The target was a DUF5753 domain-containing protein from Actinomycetes.

Target sequence: MGVDVVLVRVERKGTSPKRRHARQVAVVLDTQDRFARLCVSSSLPMLSRADPYGTLVLTRQETNQFVSEVEAESVRSEDPELKDLLGEVLGLARCCEAQEGSELRLEGD

Starting minibinder sequence: NMNLSPRTRRRLARLYRSHGRRTRSLRLWFAGQQRRGASPEAFAEYRRQRAEARRDFERRLAEILREAAQ

The predicted pose of the binder on its target:
Amino acid sequence: MGVDVVLVRVERKGTSPKRRHARQVAVVLDTQDRFARLCVSSSLPMLSRADPYGTLVLTRQETNQFVSEVEAESVRSEDPELKDLLGEVLGLARCCEAQEGSELRLEGD
Amino acid sequence: NMNLSPRTRRRLARLYRSHGRRTRSLRLWFAGQQRRGASPEAFAEYRRQRAEARRDFERRLAEILREAAQ
């Protein structure tokens, strides 16, 4: 049971093709289920939406809120391994905020 | 849902454990690829294998629930 954080680049060909091209750019792998456990136990608006057996796509506004929540959890945590993981998650989320045409996905198993 | 038989609950538990082991194995494999500078081909293979695992899980889940409703 894990929740990976995936940075995706979404492009449209031409003026408005019927299909979007989504390319995964980067991923933070939840190999030890730490992020999944954080999400499942969280009462925070974005973290609690993560589904350990589904995929959640965040809008840019939702990604901004997600960054704030992950920052708060990182500060609060006393587990250095969780802090390191949340730092990687923040790295992808901030890249998403900085780059138009990107989206962040929370991918469970 | 909450009214599932003990047999159905055991079948679901086995399905979830099997799926969890499969996805854990894929994550660990790809984490190793990332440490070696994962190629686009390795990333694409990871995504393909994850999608196959998800389809198999959904198929088996639907089968268990369908049989439980009979």

All structures and effects of sequence changes described here were inferred from computer predictions, and none was measured.

## Mutant 1: Q34M

Gln34, in helix 1 of the binder, hydrogen-bonded to the backbone of target Val27. The binder bearing Q34M was predicted to perform like the reference, the best design so far, which at this point was the starting sequence. Met34 packed against target Val27 and Leu29, while binder Phe43 lost contact with Val27. Nonpolar packing may have offset the lost hydrogen bond. The reference kept Gln34.

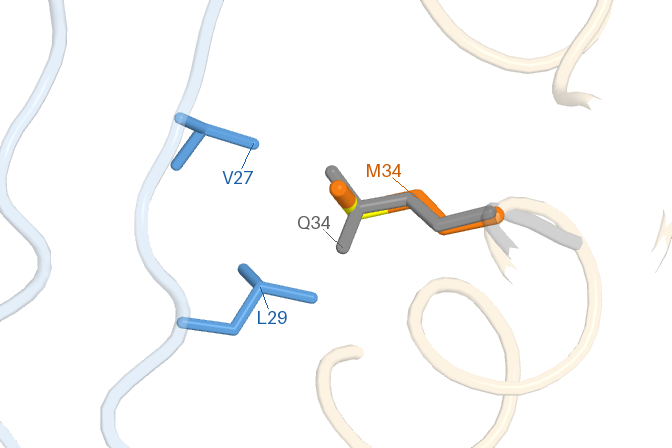
Q34M beside target Val27 and Leu29, with the old side chain in gray, the new one in orange and target residues in blue. Here and below, any dashes link polar atoms that lie close in one sampled model; the discussion ignores those that don't recur across predictions.

## Mutant 2: R47F

Arg47, in binder helix 2, packed against and hydrogen-bonded to target Gln24 and formed a salt bridge with target Glu107. With R47F, predicted binding deteriorated sharply, and the replacement was dropped. No reliable complex emerged, but a rigid ring may have fitted poorly where a flexible chain had lain against the target's strands.

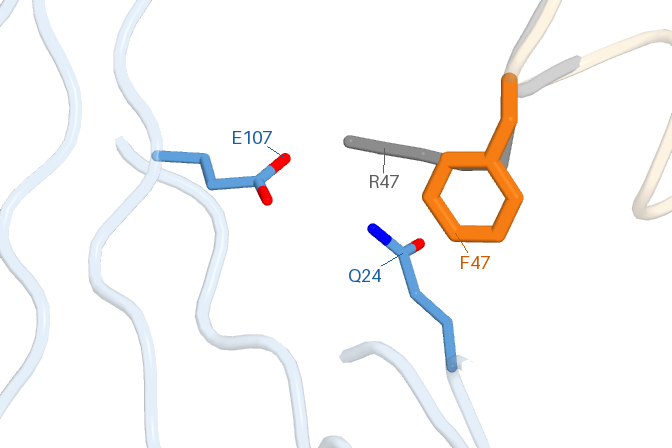
R47F, laid onto the reference pose, with target Gln24 and Glu107.

## Mutant 3: Y46F/R50L

In binder helix 2, Tyr46 hydrogen-bonded to target Asp4 and packed against Leu29, while Arg50 formed a salt bridge with Asp4 and a hydrogen bond to the Gly108 backbone. The computed verdict on Y46F/R50L was a severely impaired binder, and the pair was set aside. Its placement on the target was uncertain. Removing both a hydroxyl and a positive charge probably left Asp4 short of partners, though the two effects could not be separated.

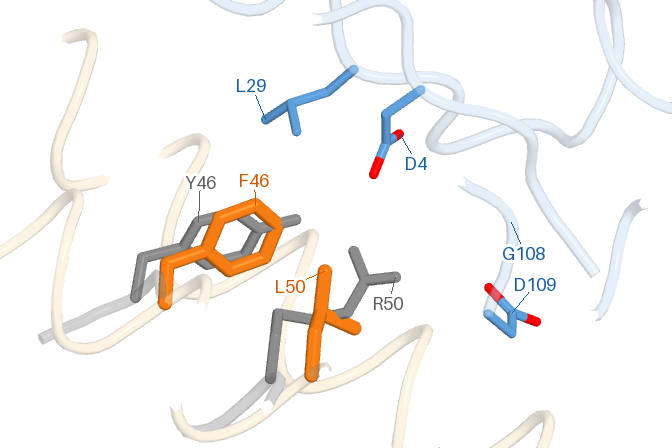
Y46F/R50L near target Asp4, Leu29, Gly108 and Asp109.

## Mutant 4: R27D

Arg27, in binder helix 1, formed salt bridges with target Asp4 and Asp109, hydrogen-bonded to the Gly2 backbone, and packed against Gly2, Asp4 and Thr31. After R27D, the predicted affinity was far lower, so Arg27 stayed. The mutant found no dependable binding position, plausibly because the two target aspartates would repel a third carboxylate.

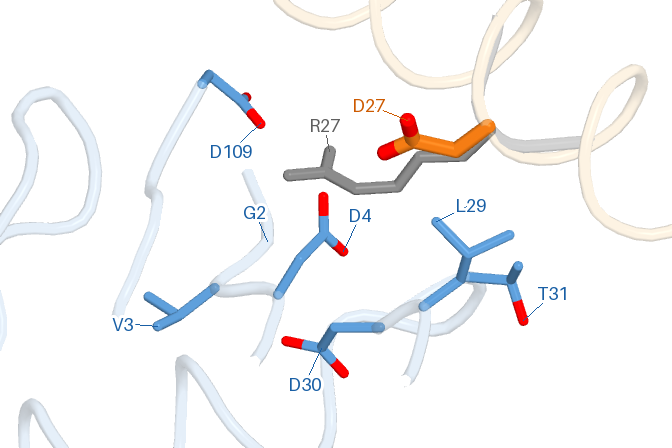
R27D, laid onto the reference pose, among target Gly2, Asp4, Thr31 and Asp109.

## Mutant 5: R27M

The same binder arginine, which bridged target Asp4 and Asp109, was replaced with long, uncharged methionine. Against the reference, R27M was predicted to be much weaker and was not kept. Again the complex was poorly defined. Because methionine introduced no repulsion, the result suggested that the site needed arginine's charge and hydrogen bonding as well as its length.

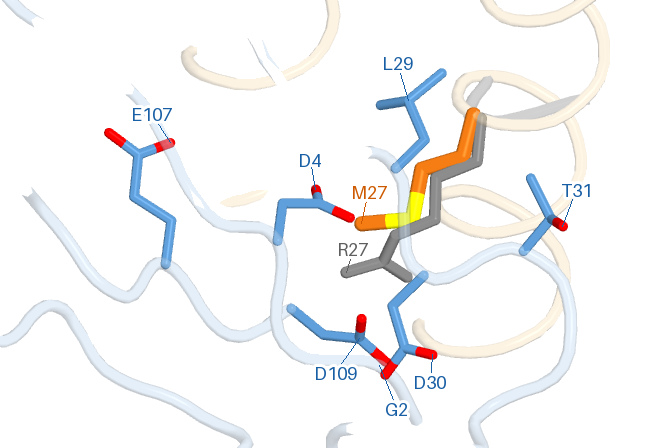
R27M, laid onto the reference pose, near target Asp4, Leu29, Thr31 and Asp109.

## Mutant 6: Y16S

Tyr16, in binder helix 1, packed against Tyr53 in a target loop. The binder bearing Y16S fell far short of the reference in the prediction and went no further. Ser16 hydrogen-bonded to Tyr53, but one small polar contact was apparently a poor substitute for the broad surface of an aromatic ring.

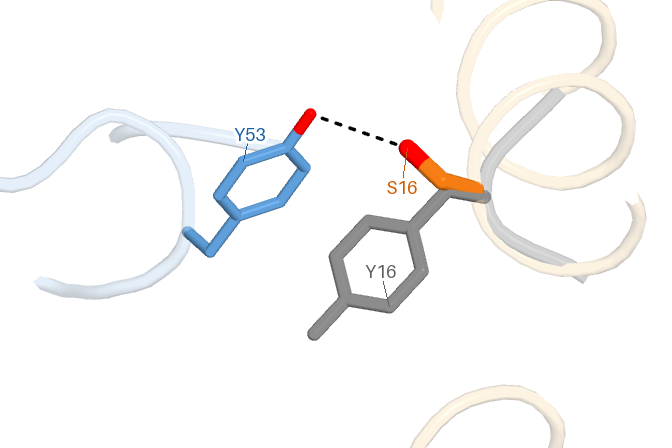
Y16S beside target Tyr53.

## Mutant 7: F43L

Phe43, in binder helix 2, rested on Gln24 and Val27 of a target strand. With F43L, predicted binding improved, and this mutant became the reference. Leu43 only grazed Gln24, and binder Tyr46 and Arg47 lost their packing against target Leu29 and Gln24, respectively. The contacts did not explain the gain.

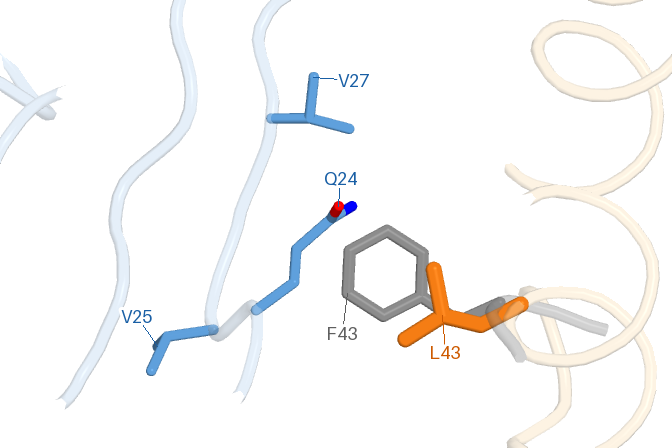
F43L alongside target Gln24, Val25 and Val27.

## Mutant 8: G20V/F30I

In binder helix 1, Gly20 lay at the fringe of target Asp109, and Phe30 packed against target Leu29. G20V/F30I was computed to be a greatly impaired binder, and neither replacement was retained. Val20 met target Tyr53 and Ile30 still touched Leu29. Some contacts formed elsewhere, but binder Arg27 lost its packing against target Asp4 and Thr31. Two β-branched residues, which suit helices poorly, may have shifted helix 1, although neither could be blamed individually.

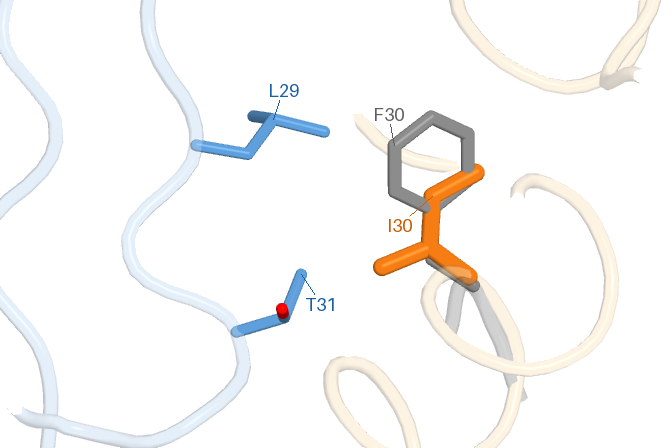
F30I, with the earlier binder laid onto the mutant's pose, near target Leu29 and Thr31.

## Mutant 9: R47M

Binder Arg47 still hydrogen-bonded to target Gln24 and paired with target Glu107. After R47M, the predicted affinity was higher, and the replacement joined F43L in the reference. Met47 packed against target Val6 and Gln24. Elsewhere, a few contacts were lost, while binder Thr23 and Gln34 gained hydrogen bonds to target Asp109 and the Val27 backbone, respectively. The salt bridge was evidently dispensable. Methionine probably supplied nonpolar surface while keeping the flexibility that phenylalanine had lacked.

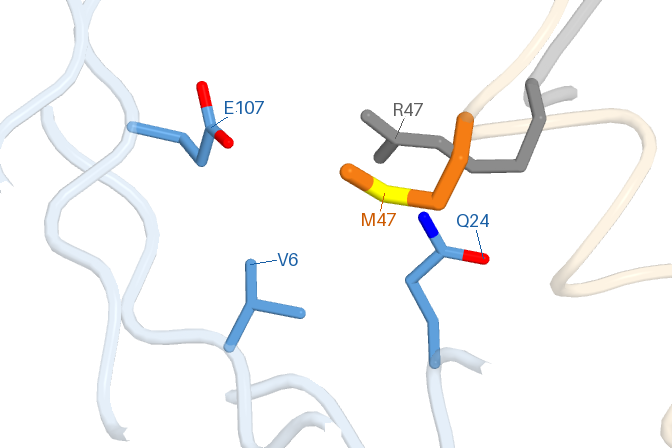
R47M among target Val6, Gln24 and Glu107.

## Mutant 10: R27Q/R54A

Binder Arg27 bridged target Asp4 and Asp109. Arg54, in binder helix 2, paired with target Glu107 and hydrogen-bonded to Thr55 and the backbones of Gly54, Gly108 and Asp109. Relative to the reference, R27Q/R54A was predicted to be far weaker, and both arginines stayed. No convincing complex formed, probably because two positive charges had been withdrawn from an acidic surface. Given the earlier results at position 27, this mutant said little about Arg54 itself.

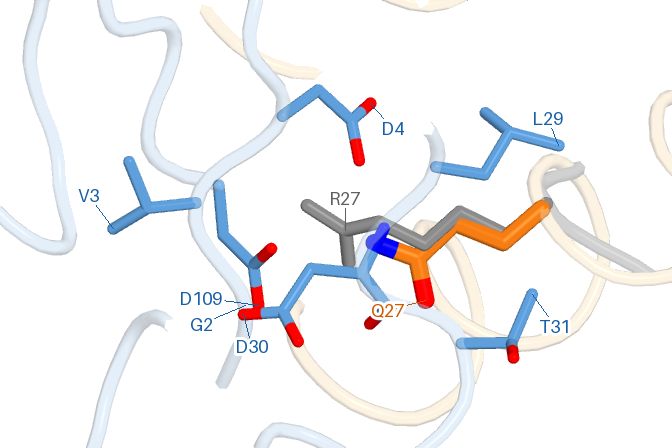
R27Q, laid onto the reference pose, near target Gly2, Asp4, Thr31 and Asp109.

## Mutant 11: F30M/R50K

Binder Phe30 packed against target Val27 and Leu29, and binder Arg50 engaged target Asp4 and the Gly108 backbone. The binder bearing F30M/R50K was predicted to outperform the reference and took its place. Met30 touched only Leu29. Lys50 formed salt bridges with both Asp4 and Asp109 and hydrogen-bonded to the backbones of Glu107 and Gly108. Lysine's compact charged tip may have fitted this cluster of oxygens better, but the gain could be credited only to the pair.

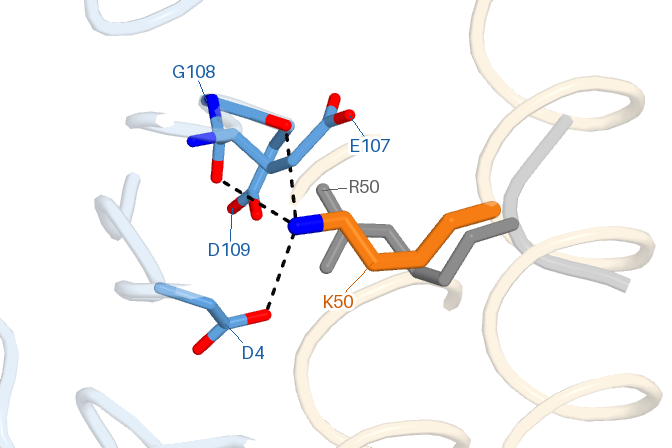
R50K among target Asp4, Glu107, Gly108 and Asp109.

## Mutant 12: Y46N/R54M

Binder Tyr46 hydrogen-bonded to target Asp4 and packed against Asp4 and Leu29. Binder Arg54 linked the target's Tyr53–Thr55 segment to its Glu107–Asp109 tail. With Y46N/R54M, predicted binding deteriorated greatly, and the reference was unchanged. The mutant could not be placed with confidence. Asparagine may have been too short to reach Asp4, and methionine could not reproduce arginine's polar network. Either loss might have been responsible.

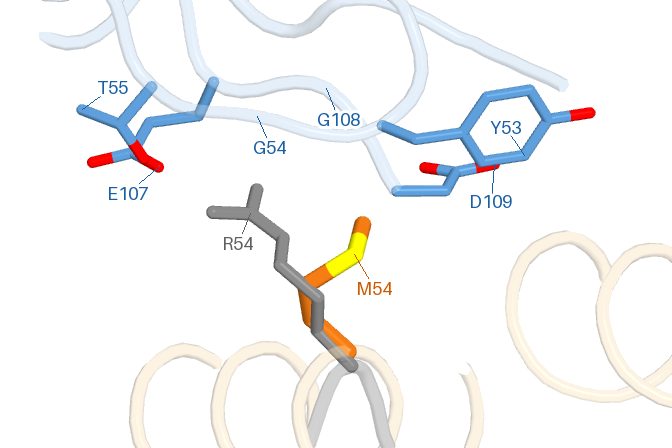
R54M, laid onto the reference pose, near target Tyr53, Thr55, Glu107 and Asp109.

## Mutant 13: M47R

Binder Met47 now packed against target Val6, Gln24 and Glu107. The computed verdict on M47R, a return to the original residue, was an impaired binder, so methionine stayed. Arg47 regained its bonds to Gln24 and Glu107 but lay close to the like charge of target Arg105. It also missed Val6, and binder Leu43 lost its packing against target Val25, Ala26 and Val27. Repulsion and poorer packing probably outweighed the salt bridge.

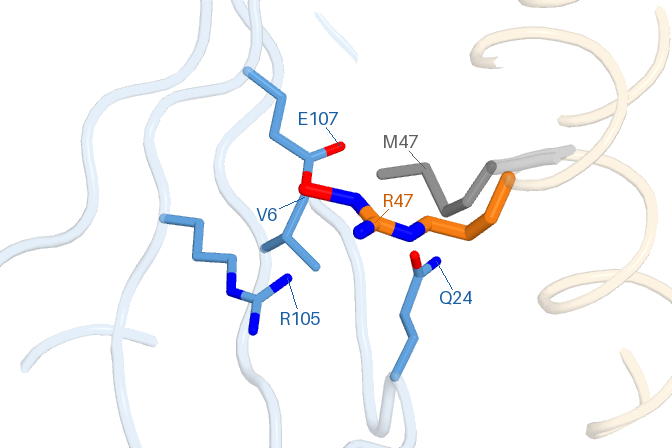
M47R with target Val6, Gln24, Arg105 and Glu107.

## Mutant 14: T23K/R54H

Thr23, in binder helix 1, packed against and hydrogen-bonded to target Asp109, while binder Arg54 engaged Glu107 and the surrounding target loops. After T23K/R54H, the predicted affinity was much lower, and the pair was discarded. The binder adopted a different pose, with Lys23 pairing with target Glu88 and His54 contacting target Asp84. The move suggested that one or both replacements fitted the original site poorly.

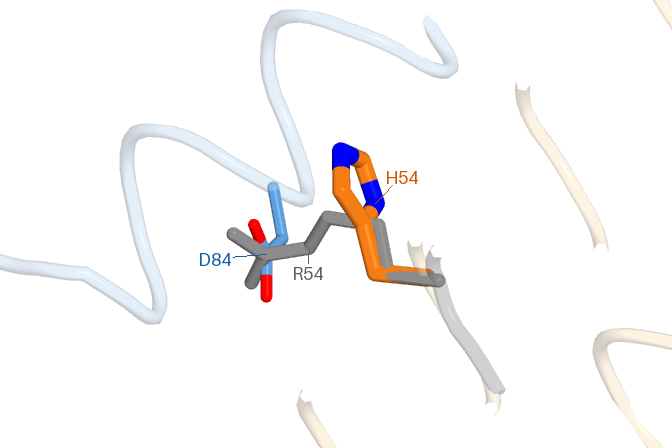
R54H, with the earlier binder laid onto the mutant's pose, beside target Asp84.

## Mutant 15: R27E

Binder Arg27 retained its salt bridges with target Asp4 and Asp109 and packed against Gly2, Leu29, Asp30 and Thr31. Compared with the reference, R27E was predicted to be far weaker and was rejected. No well-defined complex was obtained. As with aspartate, a negative charge was probably unwelcome among the target's acidic residues, whatever the length of the side chain.

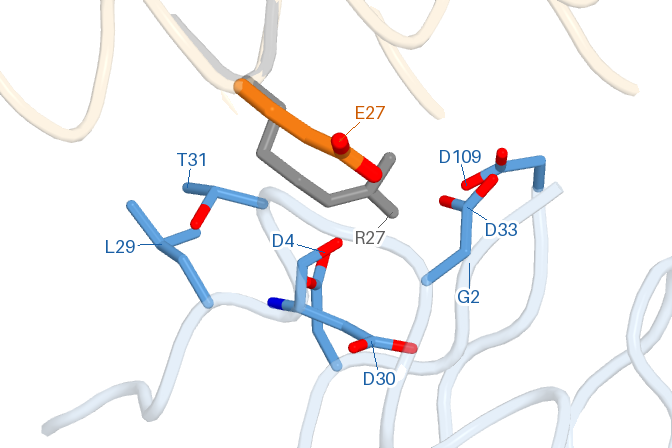
R27E, laid onto the reference pose, near target Asp4, Asp30, Asp33 and Asp109.

## Mutant 16: M30A

Met30, in binder helix 1, packed against target Leu29. The binder bearing M30A was predicted to match the reference, which kept Met30. Ala30 still reached Leu29, and little changed elsewhere. A methyl group apparently sufficed, suggesting that bulk at this position contributed little.

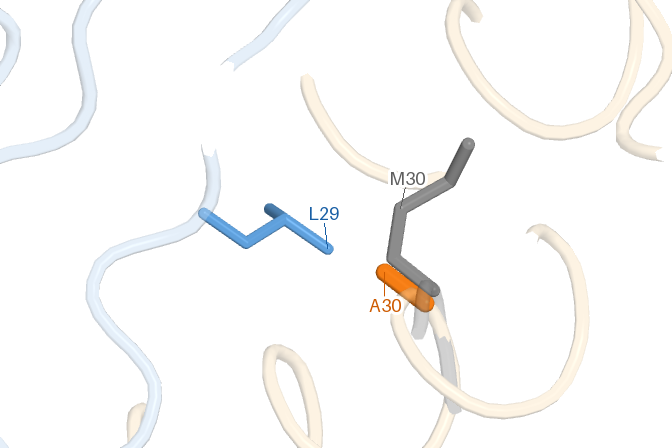
M30A beside target Leu29.

## Mutant 17: E58I

Glu58, in binder helix 2, made only glancing contact with target Tyr53. With E58I, predicted binding held steady, and the replacement was not adopted. Ile58 had no persistent contact with the target, so the position probably lay too far out for its chemistry to matter much.

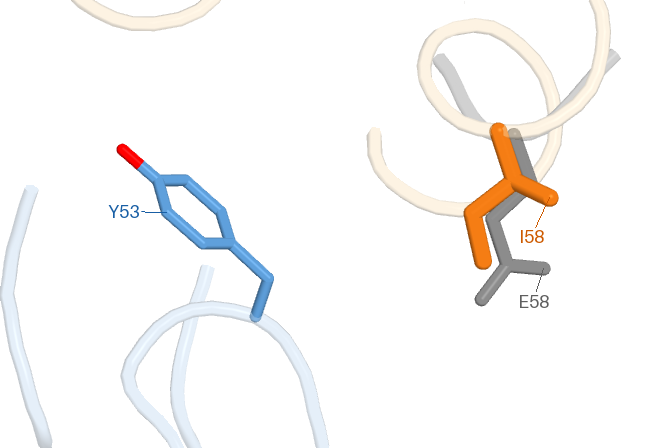
E58I near target Tyr53.

## Mutant 18: K50L

Binder Lys50 bridged target Asp4 and Asp109 and hydrogen-bonded to the backbones of Glu107 and Gly108. K50L was computed to be a severely impaired binder, and lysine was retained. No trustworthy pose emerged. Unlike Y46F/R50L, this mutant isolated position 50, and it suggested that a nonpolar residue could not satisfy the oxygens that lysine or arginine had engaged.

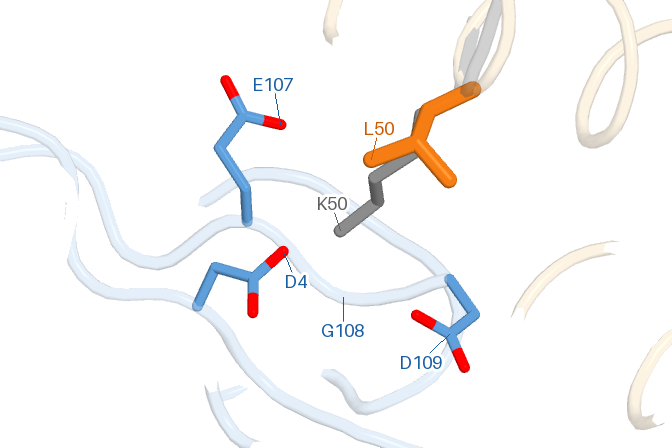
K50L, laid onto the reference pose, among target Asp4, Glu107, Gly108 and Asp109.

## The best design and the target's preferences

The best design was mutant 11, which carried F30M/F43L/R47M/R50K. It was predicted to bind far better than the starting binder, with a confidently modelled interface.

Final sequence: NMNLSPRTRRRLARLYRSHGRRTRSLRLWMAGQQRRGASPEALAEYMRQKAEARRDFERRLAEILREAAQ

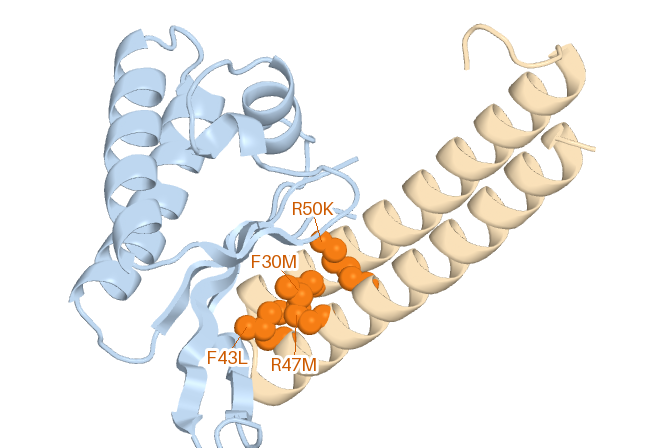
The final complex, with the target in pale blue, the binder in pale orange and side chains that differ from the start as orange spheres.

Above all, the predictions favored positive charge facing target Asp4 and Asp109, supplied by arginine at binder position 27 and lysine or arginine at 50. Binder Arg54 tied target Glu107 to nearby backbone groups, and Tyr46 offered Asp4 a hydroxyl. Both appeared worth preserving, although neither was replaced alone. The same caution applied to binder Thr23, a partner of target Asp109.

Around this polar center, the predictions favored an aromatic ring at binder position 16 against target Tyr53, leucine at 43 along the Gln24–Val27 strand, and flexible, nonpolar methionine at 47 against Val6 and Gln24. Binder positions 30, 34 and 58 tolerated the single replacements tried. The predictions argued against acidic or neutral residues at 27, leucine at 50, serine at 16, and valine at 20 combined with isoleucine at 30. At 47, they strongly disfavored phenylalanine and preferred methionine to a positive charge near target Arg105.